Substitutions in a minibinder against a Tox-PAAR-like protein

The target was a Tox-PAAR-like domain-containing protein from Bacillota.

Target sequence: MGAIVTTGAMMKCSFGVAPCPFQALSNTSVLAGLPVGTMQDISPGSIPTFGMCQSLANPMVASATAAALGVLTPMPCIPVIAGPWMITGPTVQVKGSPVLTMDAKAMCAYGGTIQFISTSAQKVTVK

Starting binder sequence: SAEAMIREHEEHLRRFLRRQRRKIDALARETGDYARMEAIMSMVERFAKAEVRKWKRMLRRIEAMQKRKQQ

Here is the predicted structure of the unmutated complex.
């Protein structure tokens, strides 16, 4: 089972250059330190950018690459998320939507696979 | 820490852009079209720099939220 995802968890895209911090926007009241993400958190506010995109399925990348005579030329990443987060596991819900765990995956319309790589949920105990 | 992650990512991006520049410079030499190739590379660098600034702001905002919770 994966750990619960909150605002601040880091994601990667298979065609991206930079990791992206996740923001949980579907829910502001249920916290695990920070707001807990749900399956519906796929908006530009939740997944803003992975820096630059390297996918030729991205029309900006294809156009820039053609201008560069076939040399792959990355362009700004503006994710276009194809559907909700894909979750294989359990049924814990927040406001009617399944919560995200670290094993959740999303797809970008340009063919990129988006995965969580670290959690922001940290507990510091001083004893 | 956020700053350590930022430094690591900036280094990765620098290496990525250096590889890109080498490919474009080689093509400019083969074709003689130095002006077009430099314009394309400059555009890529400008976009990459803007995206890094956005990324840094997001990461620092999240770190500040985490620190506020510790208080």
């Amino acid at each position: 089972m994966g750990a619960i995802v909150t605002t601040g968890a880091m994601m990667k895209c298979s065609f991206g250059v930079a990791p992206c911090p996740f923001q949980a926007l579907s829910n502001t009241s249920v916290l695990a330190g920070l707001p807990v993400g749900t399956m519906q958190d796929i908006s530009p506010g939740s997944i803003p950018t992975f820096g630059m995109c390297q996918s030729l399925a991205n029309p900006m990348v294809a156009s820039a690459t053609a201008a560069a005579l076939g040399v792959l030329t990355p362009m700004p990443c503006i994710p276009v998320i194809a559907g909700p987060w894909m979750i294989t596991g359990p049924t814990v819900q927040v406001k009617g939507s399944p919560v995200l765990t670290m094993d959740a995956k999303a797809m970008c319309a340009y063919g990129g696979t988006i995965q969580f790589i670290s959690t922001s949920a940290q507990k510091v105990t001083v004893k | 820490s956020a700053e350590a992650m930022i430094r690591e990512h900036e280094e990765h991006l620098r290496r990525f852009l250096r590889r890109q520049r080498r490919k474009i410079d080689a093509l400019a030499r083969e074709t003689g079209d130095y002006a077009r190739m430099e314009a394309i590379m400059s555009m890529v660098e400008r976009f990459a720099k803007a995206e890094v600034r956005k990324w840094k702001r997001m990461l620092r905002r999240i770190e500040a939220m985490q620190k506020r919770k510790q208080q």

All structures and outcomes were computed by a structure prediction model, and none was measured in a laboratory.

(1) The first mutant had leucine in place of Arg61, a residue in the binder's second helix that only grazed target Gln23. The model rated it about as likely to bind as the starting design, which was retained. No reliable pose was obtained for Leu61, so its contacts could not be interpreted.

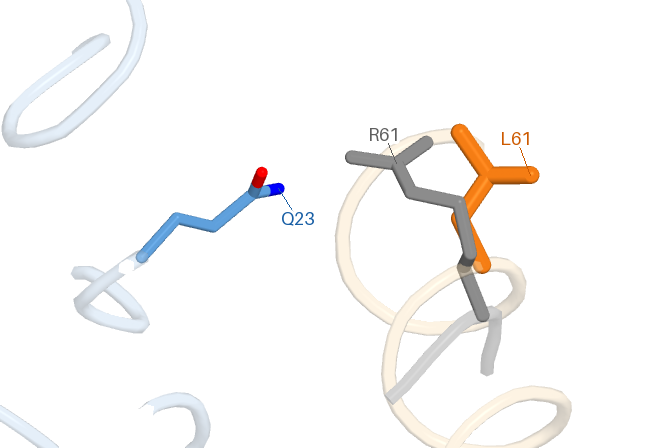
Leucine (orange) in place of binder Arg61 (gray), with target Gln23 in blue. The close-ups each come from a single predicted structure, whose polar contacts are dashed; some don't hold up in repeat predictions, and the text doesn't count them.

(2) Isoleucine was put in place of His12, which lay in the first helix in faint contact with target Val17. By the model, this mutant was far more likely to bind, and it became the best design so far. Ile12 packed against target Val17 and Ala18, a nonpolar patch that probably suited a hydrocarbon side chain better than a polar ring. Elsewhere, binder Phe16 reached target Met52 and binder Lys54 reached target Thr49, while binder Trp55 stopped packing against target Pro19.

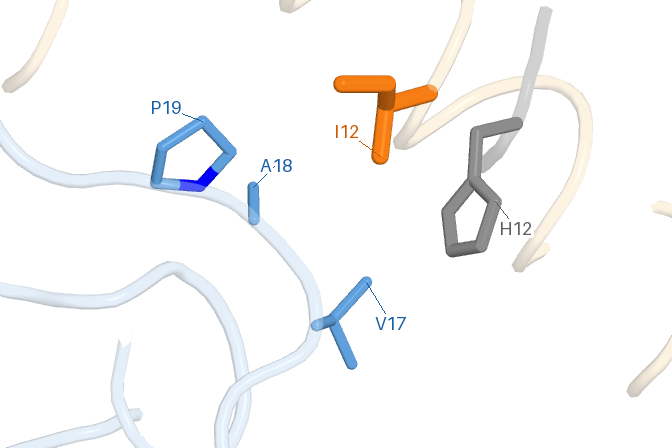
Isoleucine in place of binder His12, with target Val17, Ala18 and Pro19.

(3) Histidine took the place of Phe47, a second-helix residue that rested on target Met52, Met75 and Pro76. The predicted likelihood of binding hardly moved, and phenylalanine stayed. His47 kept the same partners, suggesting that another flat ring could fill the site, although binder Ile62 lost contact with target Gln23.

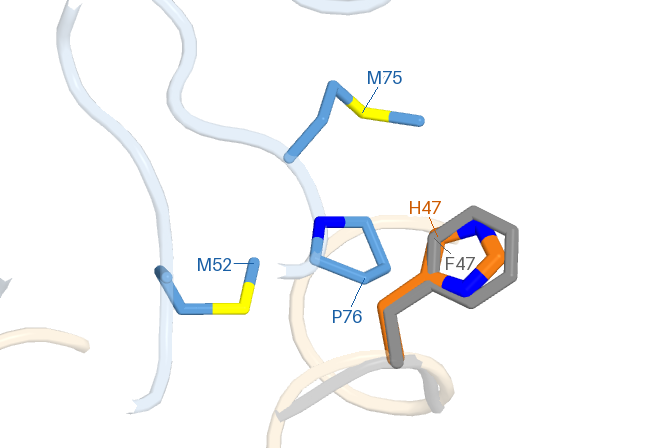
Histidine in place of binder Phe47, with target Met52, Met75 and Pro76.

(4) This mutant carried glutamate in place of Lys23, which extended from the first helix onto target Val71. The model judged it far less likely to bind, and it was dropped. Glu23 could not be placed with confidence. The shorter, negatively charged side chain may have been a poor replacement for lysine's hydrocarbon stem against the valine.

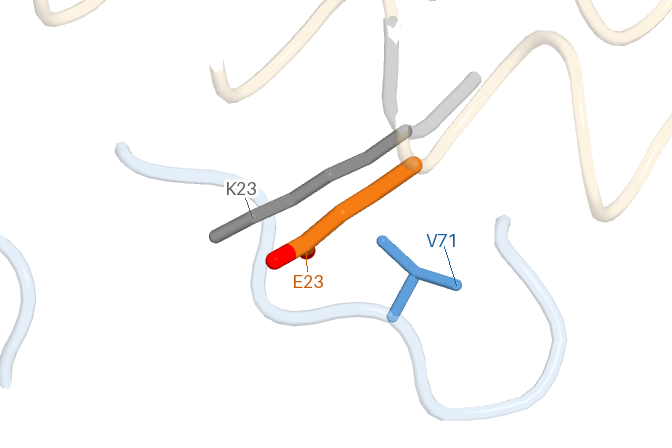
Glutamate in place of binder Lys23, with target Val71.

(5) Isoleucine was tested in place of Ser1, at the binder's amino terminus, where there was no consistent contact with the target. Binding became far less likely in the prediction, so serine was retained. Ile1 likewise found no lasting partner, and the contacts did not explain the loss.

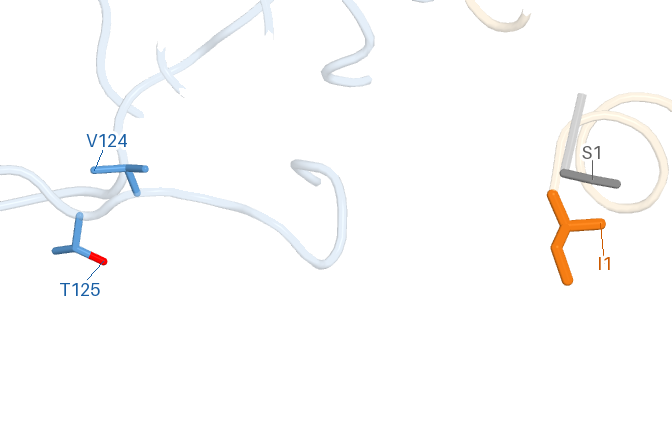
Isoleucine in place of binder Ser1, with target Val124 and Thr125.

(6) Glutamate stood in place of Gln66, which lay against target Leu34 near the end of the second helix. The model saw little difference from the best design so far, and the substitution was not kept. Glu66 still touched Leu34, plausibly because the two side chains have nearly the same shape.

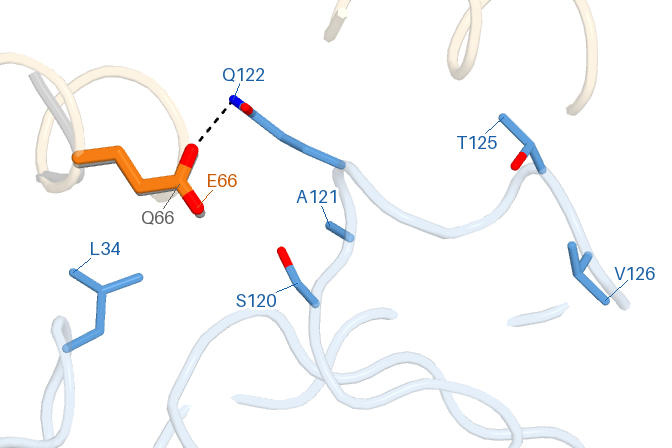
Glutamate in place of binder Gln66, with target Leu34, Ser120, Ala121, Gln122, Thr125 and Val126.

(7) Tyrosine was introduced in place of Lys54, a second-helix residue in contact with target Thr49. By the model, the mutant was about equally likely to bind, and lysine remained. Tyr54 covered target Pro48 as well as Thr49, but the wider contact brought no evident benefit.

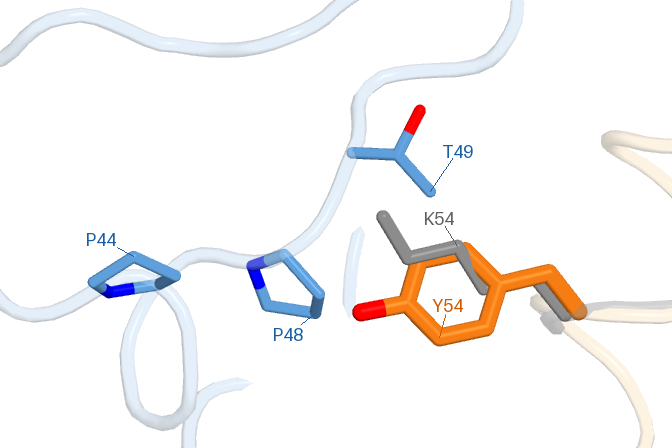
Tyrosine in place of binder Lys54, with target Pro44, Pro48 and Thr49.

(8) Lysine went in place of Leu27, which packed from the first helix against target Ala68, Leu69 and Val71. The model found this mutant more likely to bind, making it the best design so far, with Ile12 retained. Lys27 touched only Leu69 and Val71, but binder Thr31 gained target Leu69, and binder Met37 gained target Ala68 and Leu69. Binder Ile62 lost target Gln23. The lysine stem may have preserved nonpolar packing while letting its neighbors settle closer to the target.

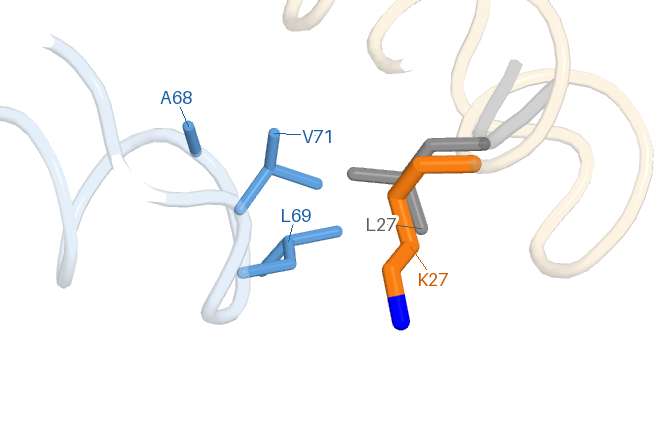
Lysine in place of binder Leu27, with target Ala68, Leu69 and Val71.

(9) Phenylalanine was put in place of Val44, a second-helix residue that lightly brushed target Met52, Thr73 and Pro74. The mutant was predicted to be less likely to bind and was set aside. Phe44 packed against those same residues, and binder His9 and Ala48 gained target Ala18 and Met52, respectively. However, binder Ile12 lost target Ala18, and binder Trp55 lost target Ala18 and Gly51. The bulky ring probably made its contacts at the cost of the fit elsewhere.

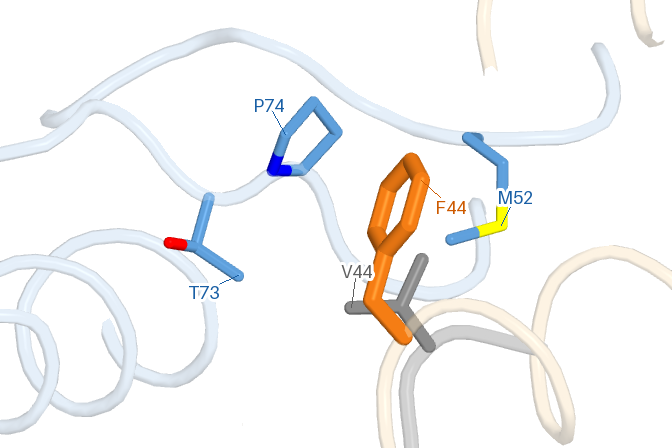
Phenylalanine in place of binder Val44, with target Met52, Thr73 and Pro74.

(10) This mutant had phenylalanine in place of Trp55, a second-helix residue that touched target Ala18 and Gly51 and formed a hydrogen bond with the backbone of target Pro19. Binding was more likely by the model, and the substitution joined Ile12 and Lys27 in the best design so far. Phe55 lay against target Met10 and Pro21 instead, and binder Leu13 gained target Val17. A better nonpolar fit for the smaller ring apparently outweighed the lost hydrogen bond.

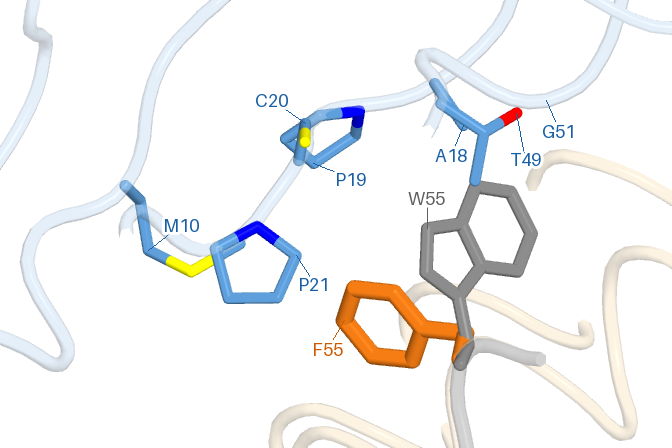
Phenylalanine in place of binder Trp55, with target Met10, Ala18, Pro19, Cys20, Pro21, Thr49 and Gly51.

(11) Methionine took the place of Leu13, the first-helix residue that now rested on target Val17. The prediction was essentially unchanged, and leucine stayed. Met13 only skimmed target Val17, Ala18 and Met52, suggesting that close packing here contributed little.

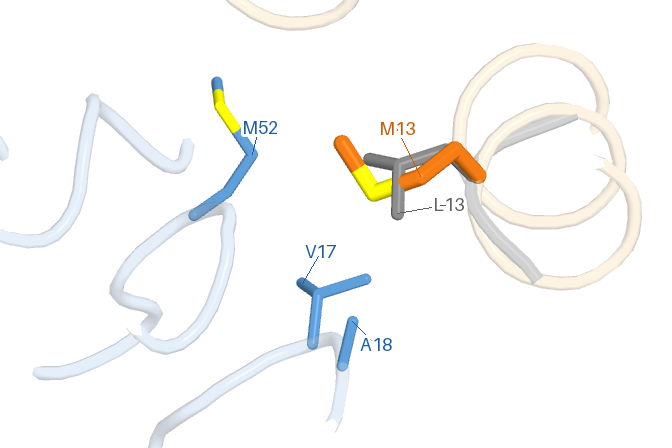
Methionine in place of binder Leu13, with target Val17, Ala18 and Met52.

(12) Valine was tested in place of Ile40, which reached from the second helix to Ala67 and Ala68 in a target helix. The model rated the mutant level with the best design so far, and it was not adopted. The shorter Val40 kept only Ala68, so packing against Ala67 from this position seemed dispensable.

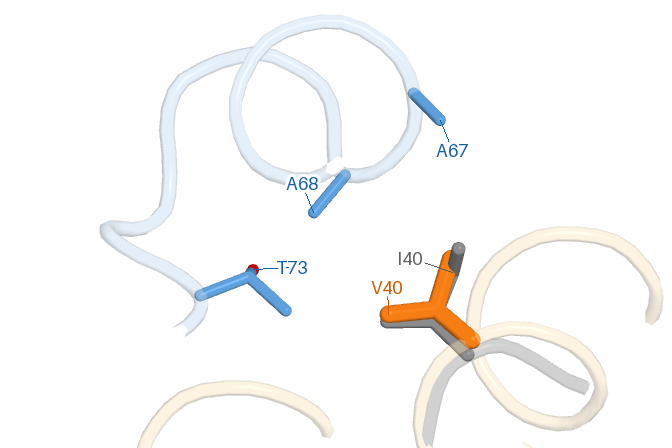
Valine in place of binder Ile40, with target Ala67, Ala68 and Thr73.

(13) Methionine was also tried in place of Ile40, opposite target Ala67 and Ala68. It left the modelled likelihood of binding much the same, and isoleucine was retained. Met40 touched these alanines and extended to target Ala64. This surface appeared to accept nonpolar side chains of several lengths.

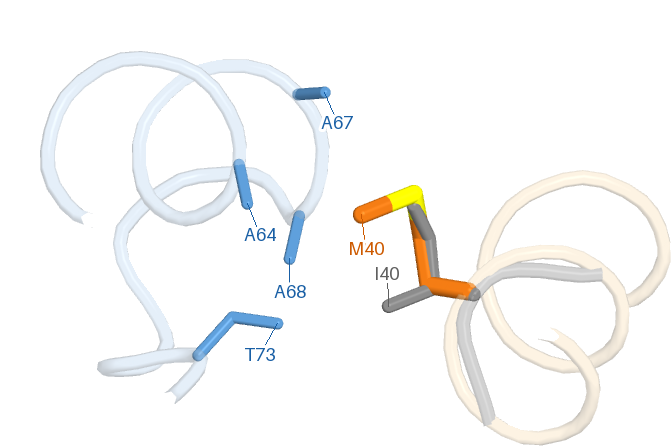
Methionine in place of binder Ile40, with target Ala64, Ala67, Ala68 and Thr73.

(14) Glutamate went in place of Met65, which contacted target Leu34 from late in the second helix. By the model, binding was about as likely as before, and the substitution was not carried forward. Glu65 had no persistent target contact, implying that the methionine's packing was peripheral.

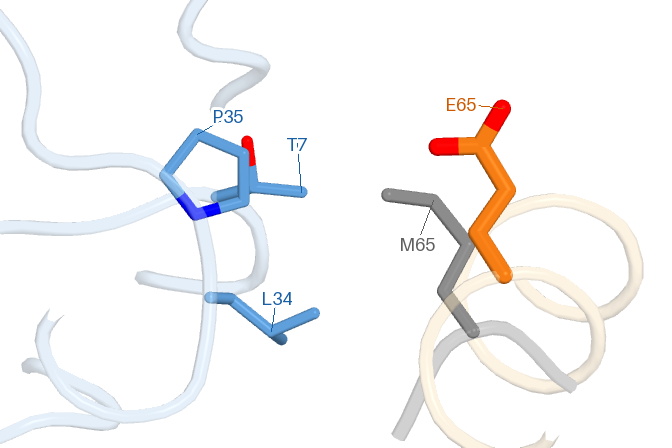
Glutamate in place of binder Met65, with target Thr7, Leu34 and Pro35.

(15) Tyrosine stood in place of Phe47, the second-helix ring lying on target Met52, Met75 and Pro76. The model showed no real preference, so phenylalanine remained. Like histidine earlier, Tyr47 preserved these contacts, consistent with a site that tolerated polar groups on an aromatic ring.

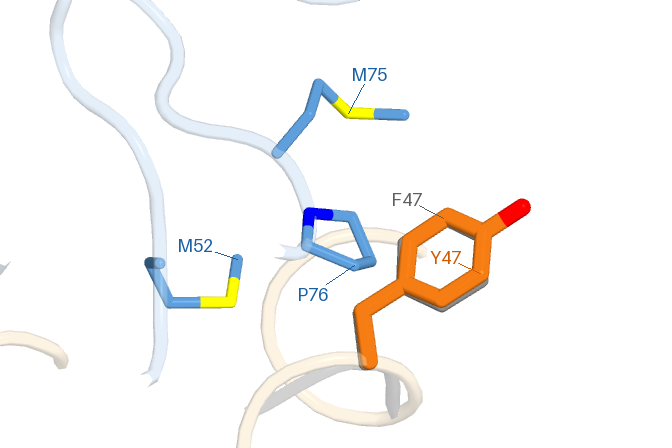
Tyrosine in place of binder Phe47, with target Met52, Met75 and Pro76.

(16) Serine was introduced in place of Leu13, beside target Val17. The predicted chance of binding stayed roughly level, and leucine was kept. Ser13 made no stable target contact, while binder Ala48 gained target Met52. Together with the methionine mutant, this suggested that the interface depended little on position 13.

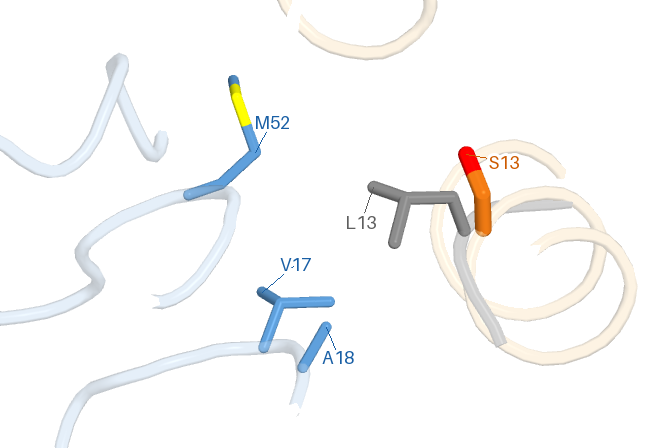
Serine in place of binder Leu13, with target Val17, Ala18 and Met52.

(17) Asparagine was put in place of Lys54, which by then made only marginal contact from the second helix with target Thr49. The model considered this mutant less likely to bind, and it was discarded. Asn54 grazed Thr49 in the same way, so the contacts offered no explanation. Since tyrosine had been tolerated in an earlier background, asparagine's low helix propensity was a more plausible cause than the lost charge.

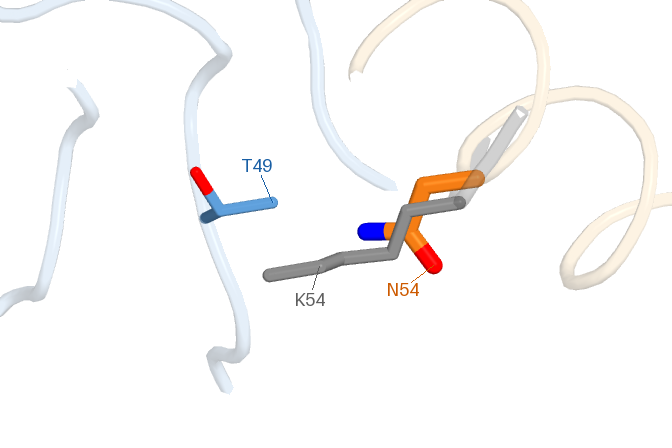
Asparagine in place of binder Lys54, with target Thr49.

The best design overall was mutant 10, with isoleucine in place of His12, lysine in place of Leu27 and phenylalanine in place of Trp55. By the model, it was far more likely to bind than the starting design, and its interface was predicted with confidence.

Final binder sequence: SAEAMIREHEEILRRFLRRQRRKIDAKARETGDYARMEAIMSMVERFAKAEVRKFKRMLRRIEAMQKRKQQ

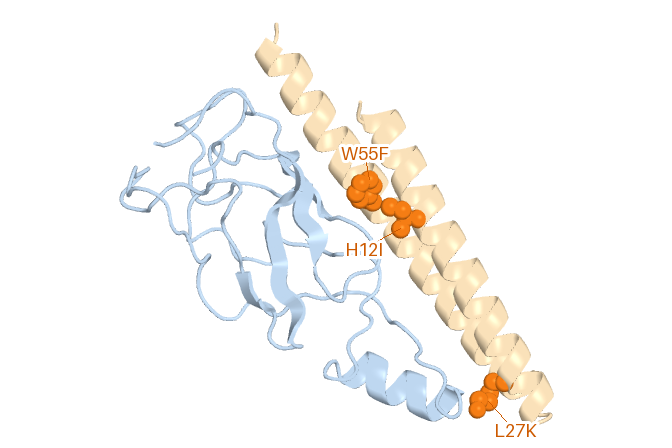
The final complex, with the target in pale blue, the binder in pale orange and side chains that differ from the start as orange spheres.

The predictions favored a binder whose two helices laid mostly nonpolar groups along the target's loops. In the first helix, this meant an aliphatic residue at position 12 against target Val17 and Ala18, and lysines at 23 and 27 against target Val71, the latter also reaching Leu69. In the second, it meant phenylalanine at 55 against target Met10 and Pro21, any of the tested rings at 47 against target Met52, Met75 and Pro76, and a nonpolar side chain at 40 against target Ala68. Binder Phe16, Met58 and Ile62 added packing, and binder Gln20 and Glu51 formed hydrogen bonds with the target's Leu72 backbone and Thr49, respectively, although none of these was varied. Binder positions 13, 61, 65 and 66 tolerated the substitutions tried. The predictions disfavored glutamate at 23, a bulky ring at 44, asparagine at 54 and, for no evident reason, isoleucine at 1.